The target is a GYD domain-containing protein from Chloroflexota.

Its sequence: MGFYMIQGRLSKEAFKAMASSDTDRREVVGKMLEQINGKLHGYYFAFGGNDIVAIIEGPDNVSVASVAIAVGSSGTVQNITTTPLLSYEEGIEAIRGANSVTYTPPGQ

The starting nanobody, numbered sequentially along its chain: QVQLQESGGGLVQPGGSLRLSCAASGDYKRPIMGGWYRQAPGHQRELVAVKFEDVGTNYTESVKGRFTISRDNARKMVYLQMNSLKPEDTAVYYCNAVVTVRLDGFDLLDLYWGQGTQVTVSS

This is the structural model for those sequences.
Amino acid sequence: MGFYMIQGRLSKEAFKAMASSDTDRREVVGKMLEQINGKLHGYYFAFGGNDIVAIIEGPDNVSVASVAIAVGSSGTVQNITTTPLLSYEEGIEAIRGANSVTYTPPGQ
Amino acid sequence: QVQLQESGGGLVQPGGSLRLSCAASGDYKRPIMGGWYRQAPGHQRELVAVKFEDVGTNYTESVKGRFTISRDNARKMVYLQMNSLKPEDTAVYYCNAVVTVRLDGFDLLDLYWGQGTQVTVSS
Repeated sequence: MGFYMIQGRLSKEAFKAMASSDTDRREVVGKMLEQINGKLHGYYFAFGGNDIVAIIEGPDNVSVASVAIAVGSSGTVQNITTTPLLSYEEGIEAIRGANSVTYTPPGQ
Repeated sequence: QVQLQESGGGLVQPGGSLRLSCAASGDYKRPIMGGWYRQAPGHQRELVAVKFEDVGTNYTESVKGRFTISRDNARKMVYLQMNSLKPEDTAVYYCNAVVTVRLDGFDLLDLYWGQGTQVTVSS
């Protein structure tokens, strides 16, 4: 299982449609994730280049990508990006692991 | 508005079969996902089967090999064929769907639930 950050943009038409719907957007996304044995951990509106940010959990990249593609192909959310995340502990492990990787810069 | 209505529940003996139907009505453009959930007394509602468009199908472990989800897009129907029924399958069964609906001139993914149908497996 891994964590992912999903970001996307909403047109003003999308915002209006969401305001008109009685359905909690978190429930919609949560039920889609159940197909892949995933979970929604957070759903946020953002002030910046993206309008929504979701934190999800899923079993693998292909499964998570399938949900993201389905949402994107529906037209509901635009410019969807999916960023795999590392925990703090995983990030520290990767940073420490870089000490054992040999790198020779070009022209040296 | 989209409405979902289950049918086909009832009383059946252990080892028997039932076919649940979920009829969708109302204006929607494209079904993305349809599923069946069940809730026994004193338990949380649990996933039974879900079908993701034409490619993805998932079943909870306890029903694999016994239950089959299918769809008829022309008739706006989702089915659950339940074979080799056990007393543990006794529950209210709900269908749901994630579909694209047109709201205020925009296509939005939205989630709808049925009202539930009782399945009872006992001698």

Every structure and every change in binding described here is a computational prediction, and none was observed in an experiment.

The first mutant, F52I+L108P, was predicted to bind more weakly than the starting nanobody. It swapped an aromatic ring in CDR2 for a smaller, branched side chain and put a backbone-restricting proline into CDR3. Neither the start nor the mutant could be placed reliably on the target, so there were no contacts to explain the difference. The start remained the running best.

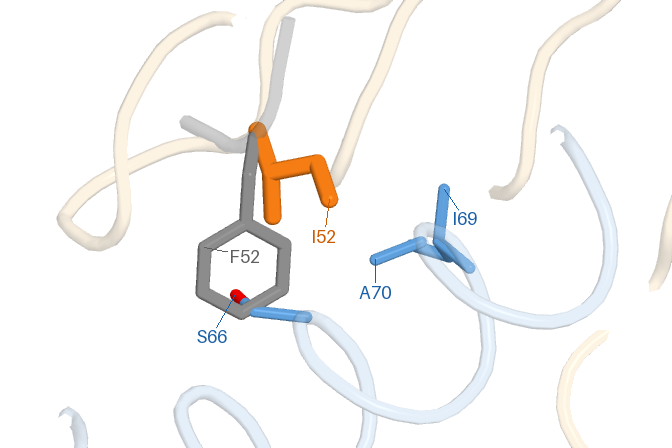
F52I near the target's S66, I69 and A70, with the old binder laid onto the new pose; in all close-ups the old side chain is gray, the new one orange and the target's residues blue. Dashes in these pictures mark polar contacts in a single prediction; a bond that most other predictions lack is treated as absent in the text.

With G56Y+T57S+F106A, predicted binding stayed about the same. CDR2 gained a tyrosine and lost a methyl group, while CDR3 lost a phenyl ring. The position on the target was still uncertain, and the changes were not kept.

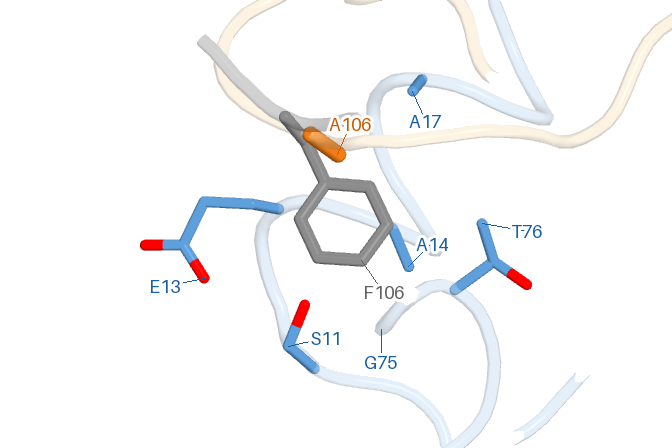
F106A with the target's E13, A14, A17 and T76.

L108W+L111Y came out behind in the prediction. Both CDR3 leucines became larger aromatics, but the extra bulk produced no dependable binding mode from which to read a cause.

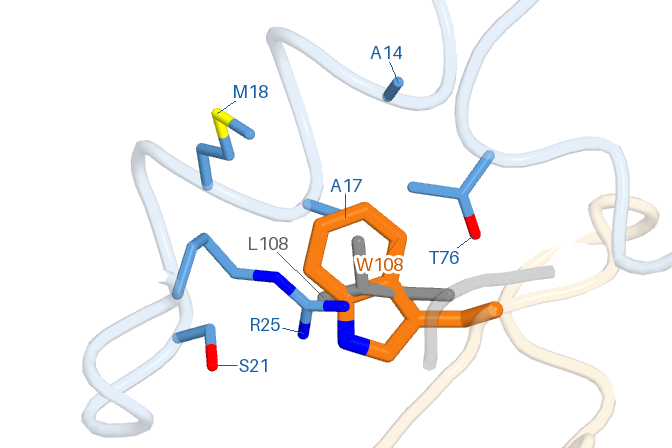
L108W with the target's A14, A17, M18 and R25.

Predicted binding was also weaker for I32V+N58I+L109E+L111E. Besides trimming a CDR1 residue and making a CDR2 residue hydrophobic, it replaced two CDR3 leucines with negative charges. Glutamate is costly to bury without a partner, though with the complex still unsettled that could only be a guess at the reason.

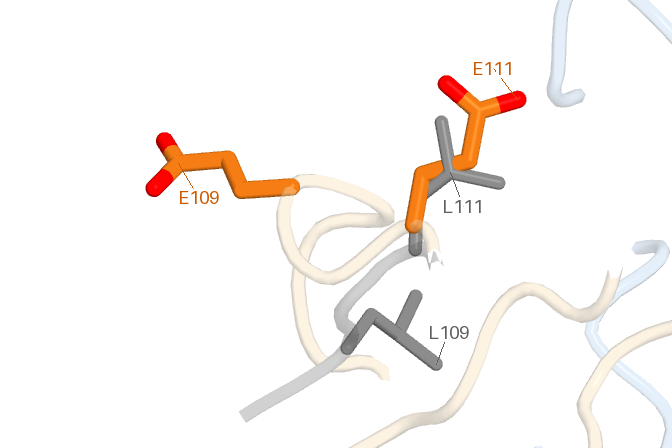
L109E and L111E, with the old binder laid onto the new pose and no target residue close enough to draw.

L109Y+D110G was expected to be a weaker binder than the start. It added a ring to CDR3 and replaced the acid next door with a flexible glycine. Again, no trustworthy contacts were available to account for the result.

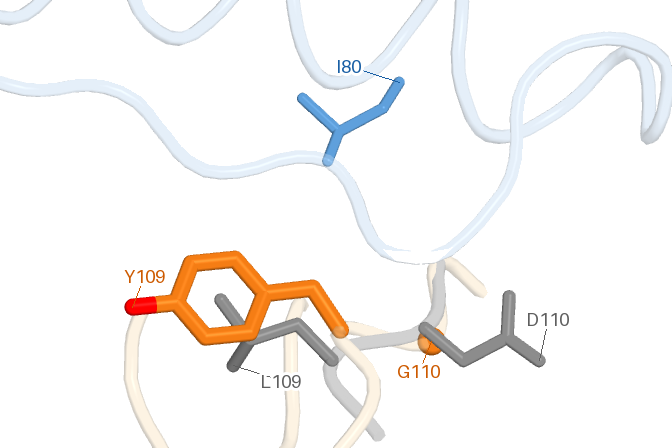
L109Y and D110G with the target's I80, the old binder laid onto the new pose.

V50P+L109Y+D110E was predicted to bind worse. This time the acid at binder position 110 was lengthened, alongside the same tyrosine and a proline in CDR2. Proline can disrupt a strand, but the placement stayed too uncertain to blame any one change.

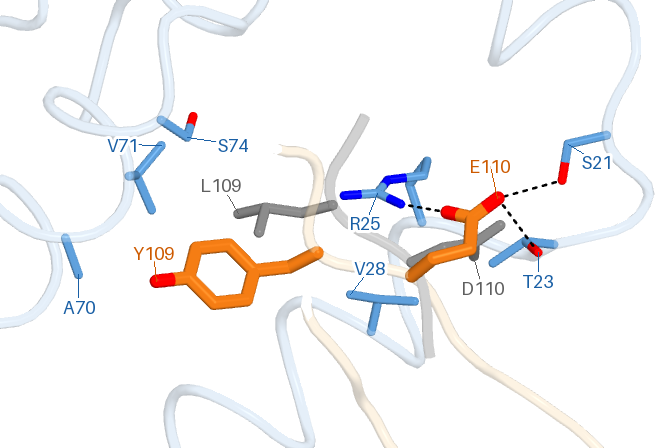
L109Y and D110E with target residues including S21, T23, R25 and V28.

R30D+V98I+D110E was predicted to bind more tightly, and it became the running best. Where the start had no clear placement, this mutant had a defined interface. In CDR3, E110 formed a salt bridge with the target's R25 and hydrogen bonds with S21 and T23 in the adjoining loop. Glutamate is one carbon longer than aspartate, which may have helped it reach that polar cluster. The binder's I98, also a carbon larger than before, rested against the target's helical residues V28, K31 and M32, a good setting for a hydrophobic side chain. D30 in CDR1 made no consistent contact.

The credit could not be divided among these changes. D110E had also been in the previous mutant, so it was no guarantee of a gain.

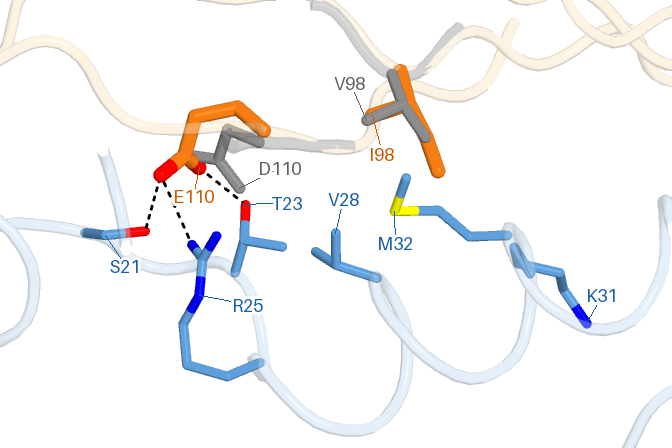
D110E and V98I with the target's S21, T23, R25, V28, K31 and M32.

On this new background, E53L+N58R came out behind in the prediction. Both positions lie in CDR2, where E53 had made no lasting contact and N58 had hydrogen-bonded to the backbone of the target's E34. The mutant could not be placed with confidence, leaving it unclear whether losing that bond or something else was responsible.

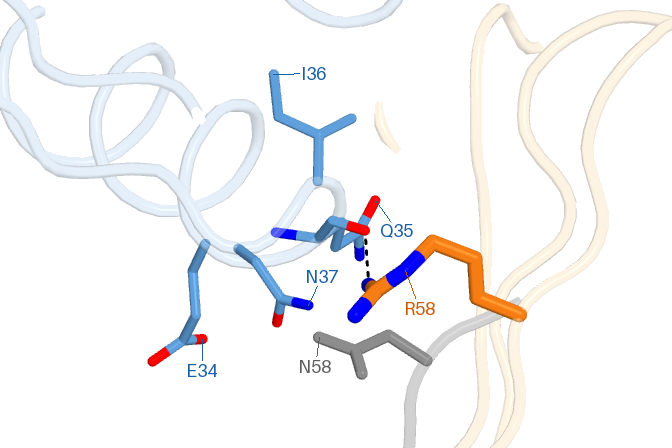
N58R with the target's E34, Q35, I36 and N37.

Predicted binding was far weaker for V50S+N96F+F106M. In the running best, V50 of CDR2 lay against the target's Q35, N96 of CDR3 grazed K31, and F106 of CDR3 covered E13, A14, A17 and T76. The mutant had no reliable placement. A polar serine may have spoiled the packing at position 50, or a phenylalanine may have been too large for position 96, but neither was tested alone.

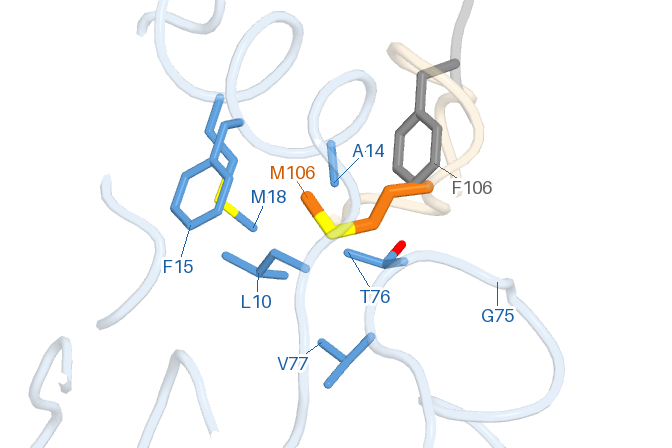
F106M with target residues including A14, F15, M18 and T76, the variant laid onto the earlier design's pose.

D107Y+L108Y was expected to be a much weaker binder. The backbone of the binder's D107 had formed a hydrogen bond with the target's T76, and L108 had nestled against A17, M18 and R25. With tyrosines at both CDR3 positions, the defined interface disappeared. Adjacent rings plausibly needed more room than this closely fitted stretch of loop had.

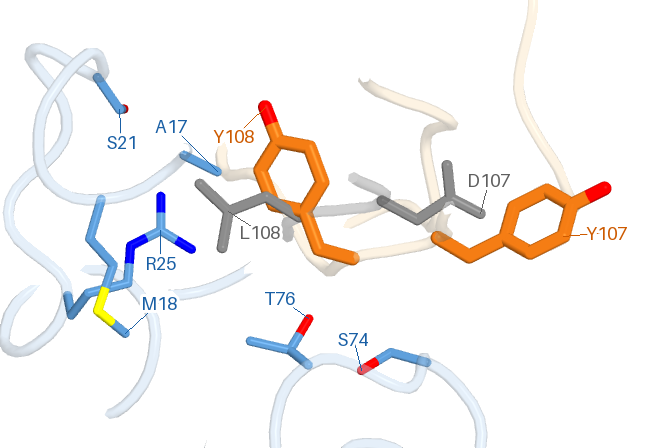
L108Y and D107Y with target residues including A17, M18, R25 and T76.

F52M+F106M+D107Q+L111F was predicted to bind far worse. It altered the CDR3 contacts at positions 106 and 107 again, along with F52, which had leaned on the target's Q35 and A70, and L111, which had lain along E27, V28 and K31. No dependable complex emerged, and with so much of the interface disturbed at once, no single cause stood out.

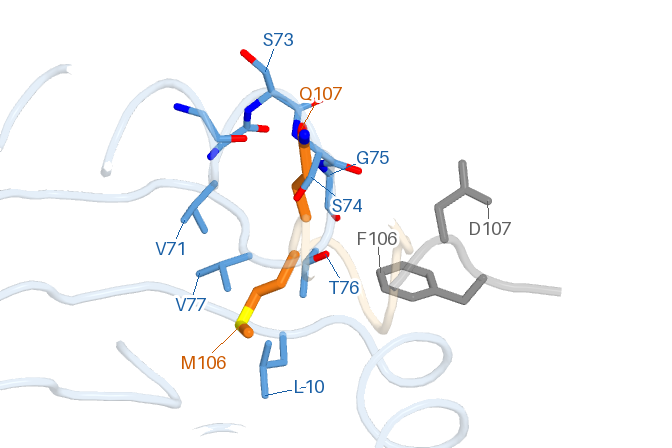
F106M and D107Q with target residues including S74, G75 and T76, the variant laid onto the earlier design's pose.

E53L+T100V+F106A+D107N came out ahead in the prediction, and all four changes were carried forward. In CDR3, T100 had only brushed the target's S74, whereas V100, with a methyl in place of the hydroxyl, sat against S74 and T76. N107 traded the old backbone bond to the target's T76 for a hydrogen bond to the backbone of S74, while still resting on T76. An amide can donate a hydrogen bond to a backbone carbonyl, which a charged aspartate cannot, and asparagine does so without the added length of the glutamine or tyrosine tried earlier.

The small A106 stayed in touch with the target's E13 and A14 but gave up A17 and T76, suggesting that the ring was dispensable. L53 in CDR2 made light contact with the target's A70. Elsewhere, the binder's E110 gained packing against T23, while L103, L108 and L109 lost their contacts with the target's S21, R25 and S74, respectively. The gain belonged to the combination, since E53L and F106A had each appeared before in mutants that brought no improvement.

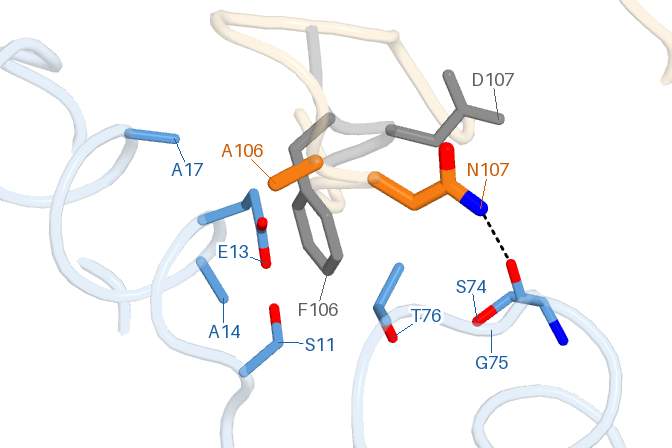
F106A and D107N with target residues including E13, A14, S74 and T76.

N58Y+L103F+L108A was predicted to bind much more weakly than the new running best. There, the binder's N58 hydrogen-bonded to the backbone of the target's Q35, L103 touched A17, and L108 sat on A17 and M18. The mutant lost its clear placement. Alanine probably left that hydrophobic patch poorly covered, though either new ring could also have interfered.

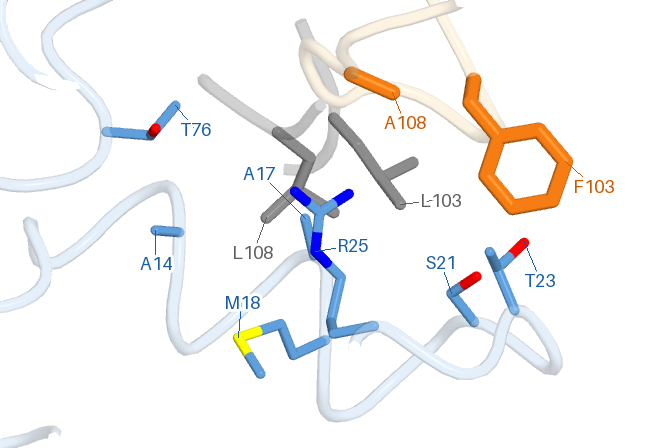
L108A and L103F with target residues including A17, M18 and S21.

For L53I+L108V, too, predicted binding was far weaker. Both changes were chemically mild, yet the mutant could not be positioned reliably. The binder's L53 had only skimmed the target's A70, while L108 had been seated on A17 and M18, which made position 108 the likelier suspect. Valine is shorter than leucine and branches closer to the backbone, so it may not have filled the same space.

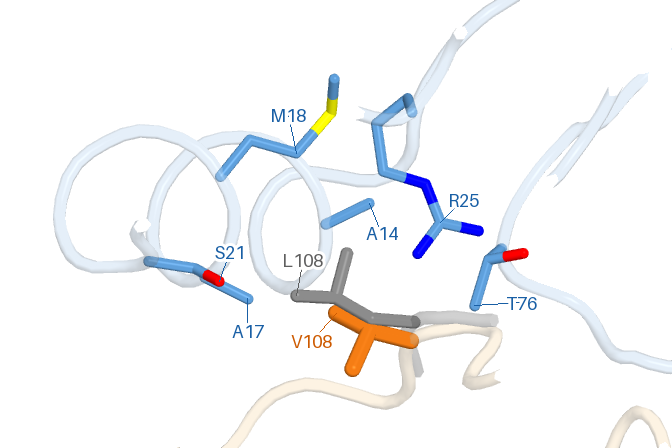
L108V with target residues including A14, A17 and M18.

G34W+N96L came out far behind in the prediction. Both binder positions had faced the target's Q35, with G34 of CDR1 just reaching it and N96 of CDR3 now hydrogen-bonding to it. Leucine cannot make that side-chain bond, and tryptophan put the largest side chain where there had been none. Crowding and lost polarity were both plausible causes, although the mutant gave no dependable structure to check.

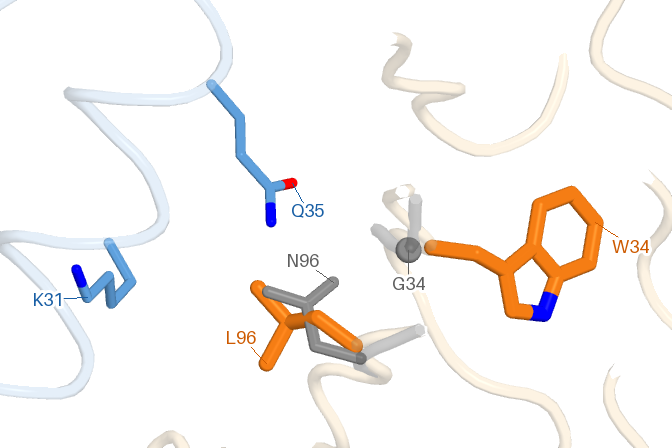
N96L and G34W with the target's K31 and Q35, the variant laid onto the earlier design's pose.

N58G+I98M+L108F was expected to be a far weaker binder, and it too lacked a settled binding mode. Glycine removed the CDR2 side chain that bonded to the backbone of the target's Q35. In CDR3, a flexible methionine replaced the isoleucine against the target's M32, and a ring replaced the leucine on A17 and M18. By now, larger and smaller residues at position 108 had all appeared in weaker predicted binders. That suggested a close fit for leucine, with the caveat that it was never changed alone.

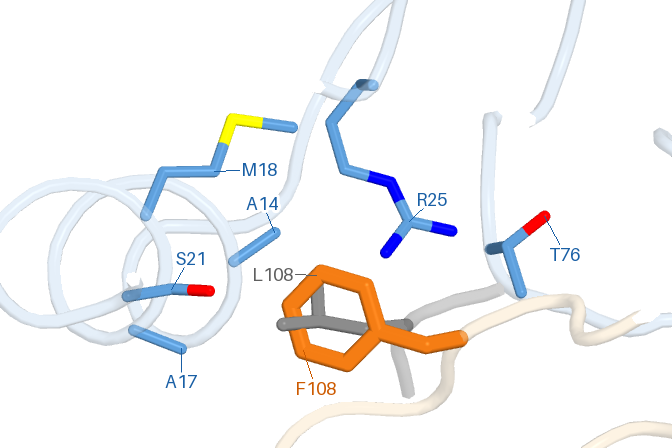
L108F with target residues including A14, A17 and M18.

F52I+G56Y was predicted to bind far more tightly and took over as the running best. In CDR2, F52 had been making only glancing contacts with the target's Q35, I36 and V67, and G56 had made no steady contact. Now I52 fitted against the target's helical residues S66 and V67, while Y56 spread over I36, S63 and S66. The compact isoleucine may have let CDR2 settle closer, with the tyrosine covering surface that glycine could not reach.

Each change had been tried separately, with other partners, in the first two mutants, without benefit. They may have needed each other, or the interface established since then.

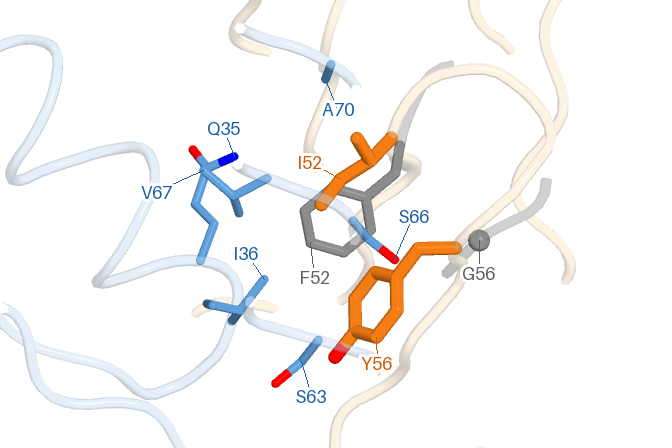
F52I and G56Y with target residues including I36, S63, S66 and V67.

N58R was predicted to bind better still, and it was kept. After the preceding CDR2 changes, the binder's N58 had been left with only a faint contact to the target's N37. R58 restored a hydrogen bond to the backbone of Q35 and lay along I36 and N37, probably because its long side chain could span the gap and still offer a donor at the tip. As a lone change, it earned the credit for this gain. Its earlier pairing with E53L had fared worse, but asparagine still had a backbone bond of its own then, so the value of arginine apparently depended on the surrounding loop.

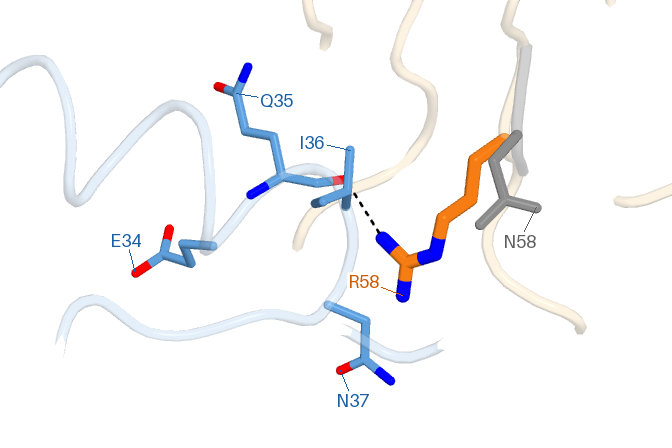
N58R beside the target's E34, Q35, I36 and N37.

The best design overall carried R30D+F52I+E53L+G56Y+N58R+V98I+T100V+F106A+D107N+D110E. It was predicted to bind far better than the start, with a confidently modelled interface.

Its sequence: QVQLQESGGGLVQPGGSLRLSCAASGDYKDPIMGGWYRQAPGHQRELVAVKILDVYTRYTESVKGRFTISRDNARKMVYLQMNSLKPEDTAVYYCNAIVVVRLDGANLLELYWGQGTQVTVSS

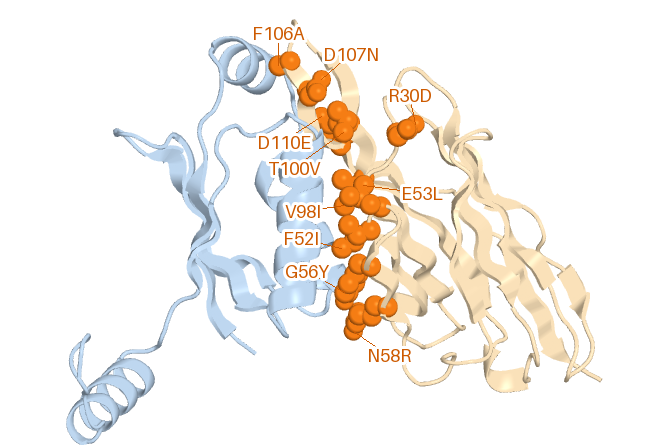
The whole final complex, with the target pale blue, the binder pale orange and side chains that differ from the start as orange spheres.

For this target, the predictions favor a CDR3 that combines aliphatic packing with well-placed polar groups. That means leucines at binder positions 103 and 108 by the target's A17, I98 and L109 on M32, L111 on K31, and V100 on S74. Alanine suffices at position 106. An acid with glutamate's reach at 110 suits the target's R25 and T23, and a short amide at 107 suits the backbone of S74.

In CDR2, they favor a compact hydrophobic residue at 52 against the target's S66 and V67, together with a tyrosine at 56 that covers I36 and, in the final model, hydrogen-bonds to S63. With those in place, arginine at 58 can reach the backbone of the target's Q35. That glutamine is a hub, also hydrogen-bonded by the binder's N96 and framework Y37 and flanked by L47 and V50.

The predictions argue against replacing the binder's L108, putting bulky hydrophobic residues at 34 or 96, swapping V50 for proline or serine, and introducing rings or acids at 109 and 111. Those warnings all come from mutants with several changes, so they are best treated as tendencies. The predictions also favor retesting a discarded change once its neighbours have changed, since several residues in the final design first appeared in mutants that were set aside.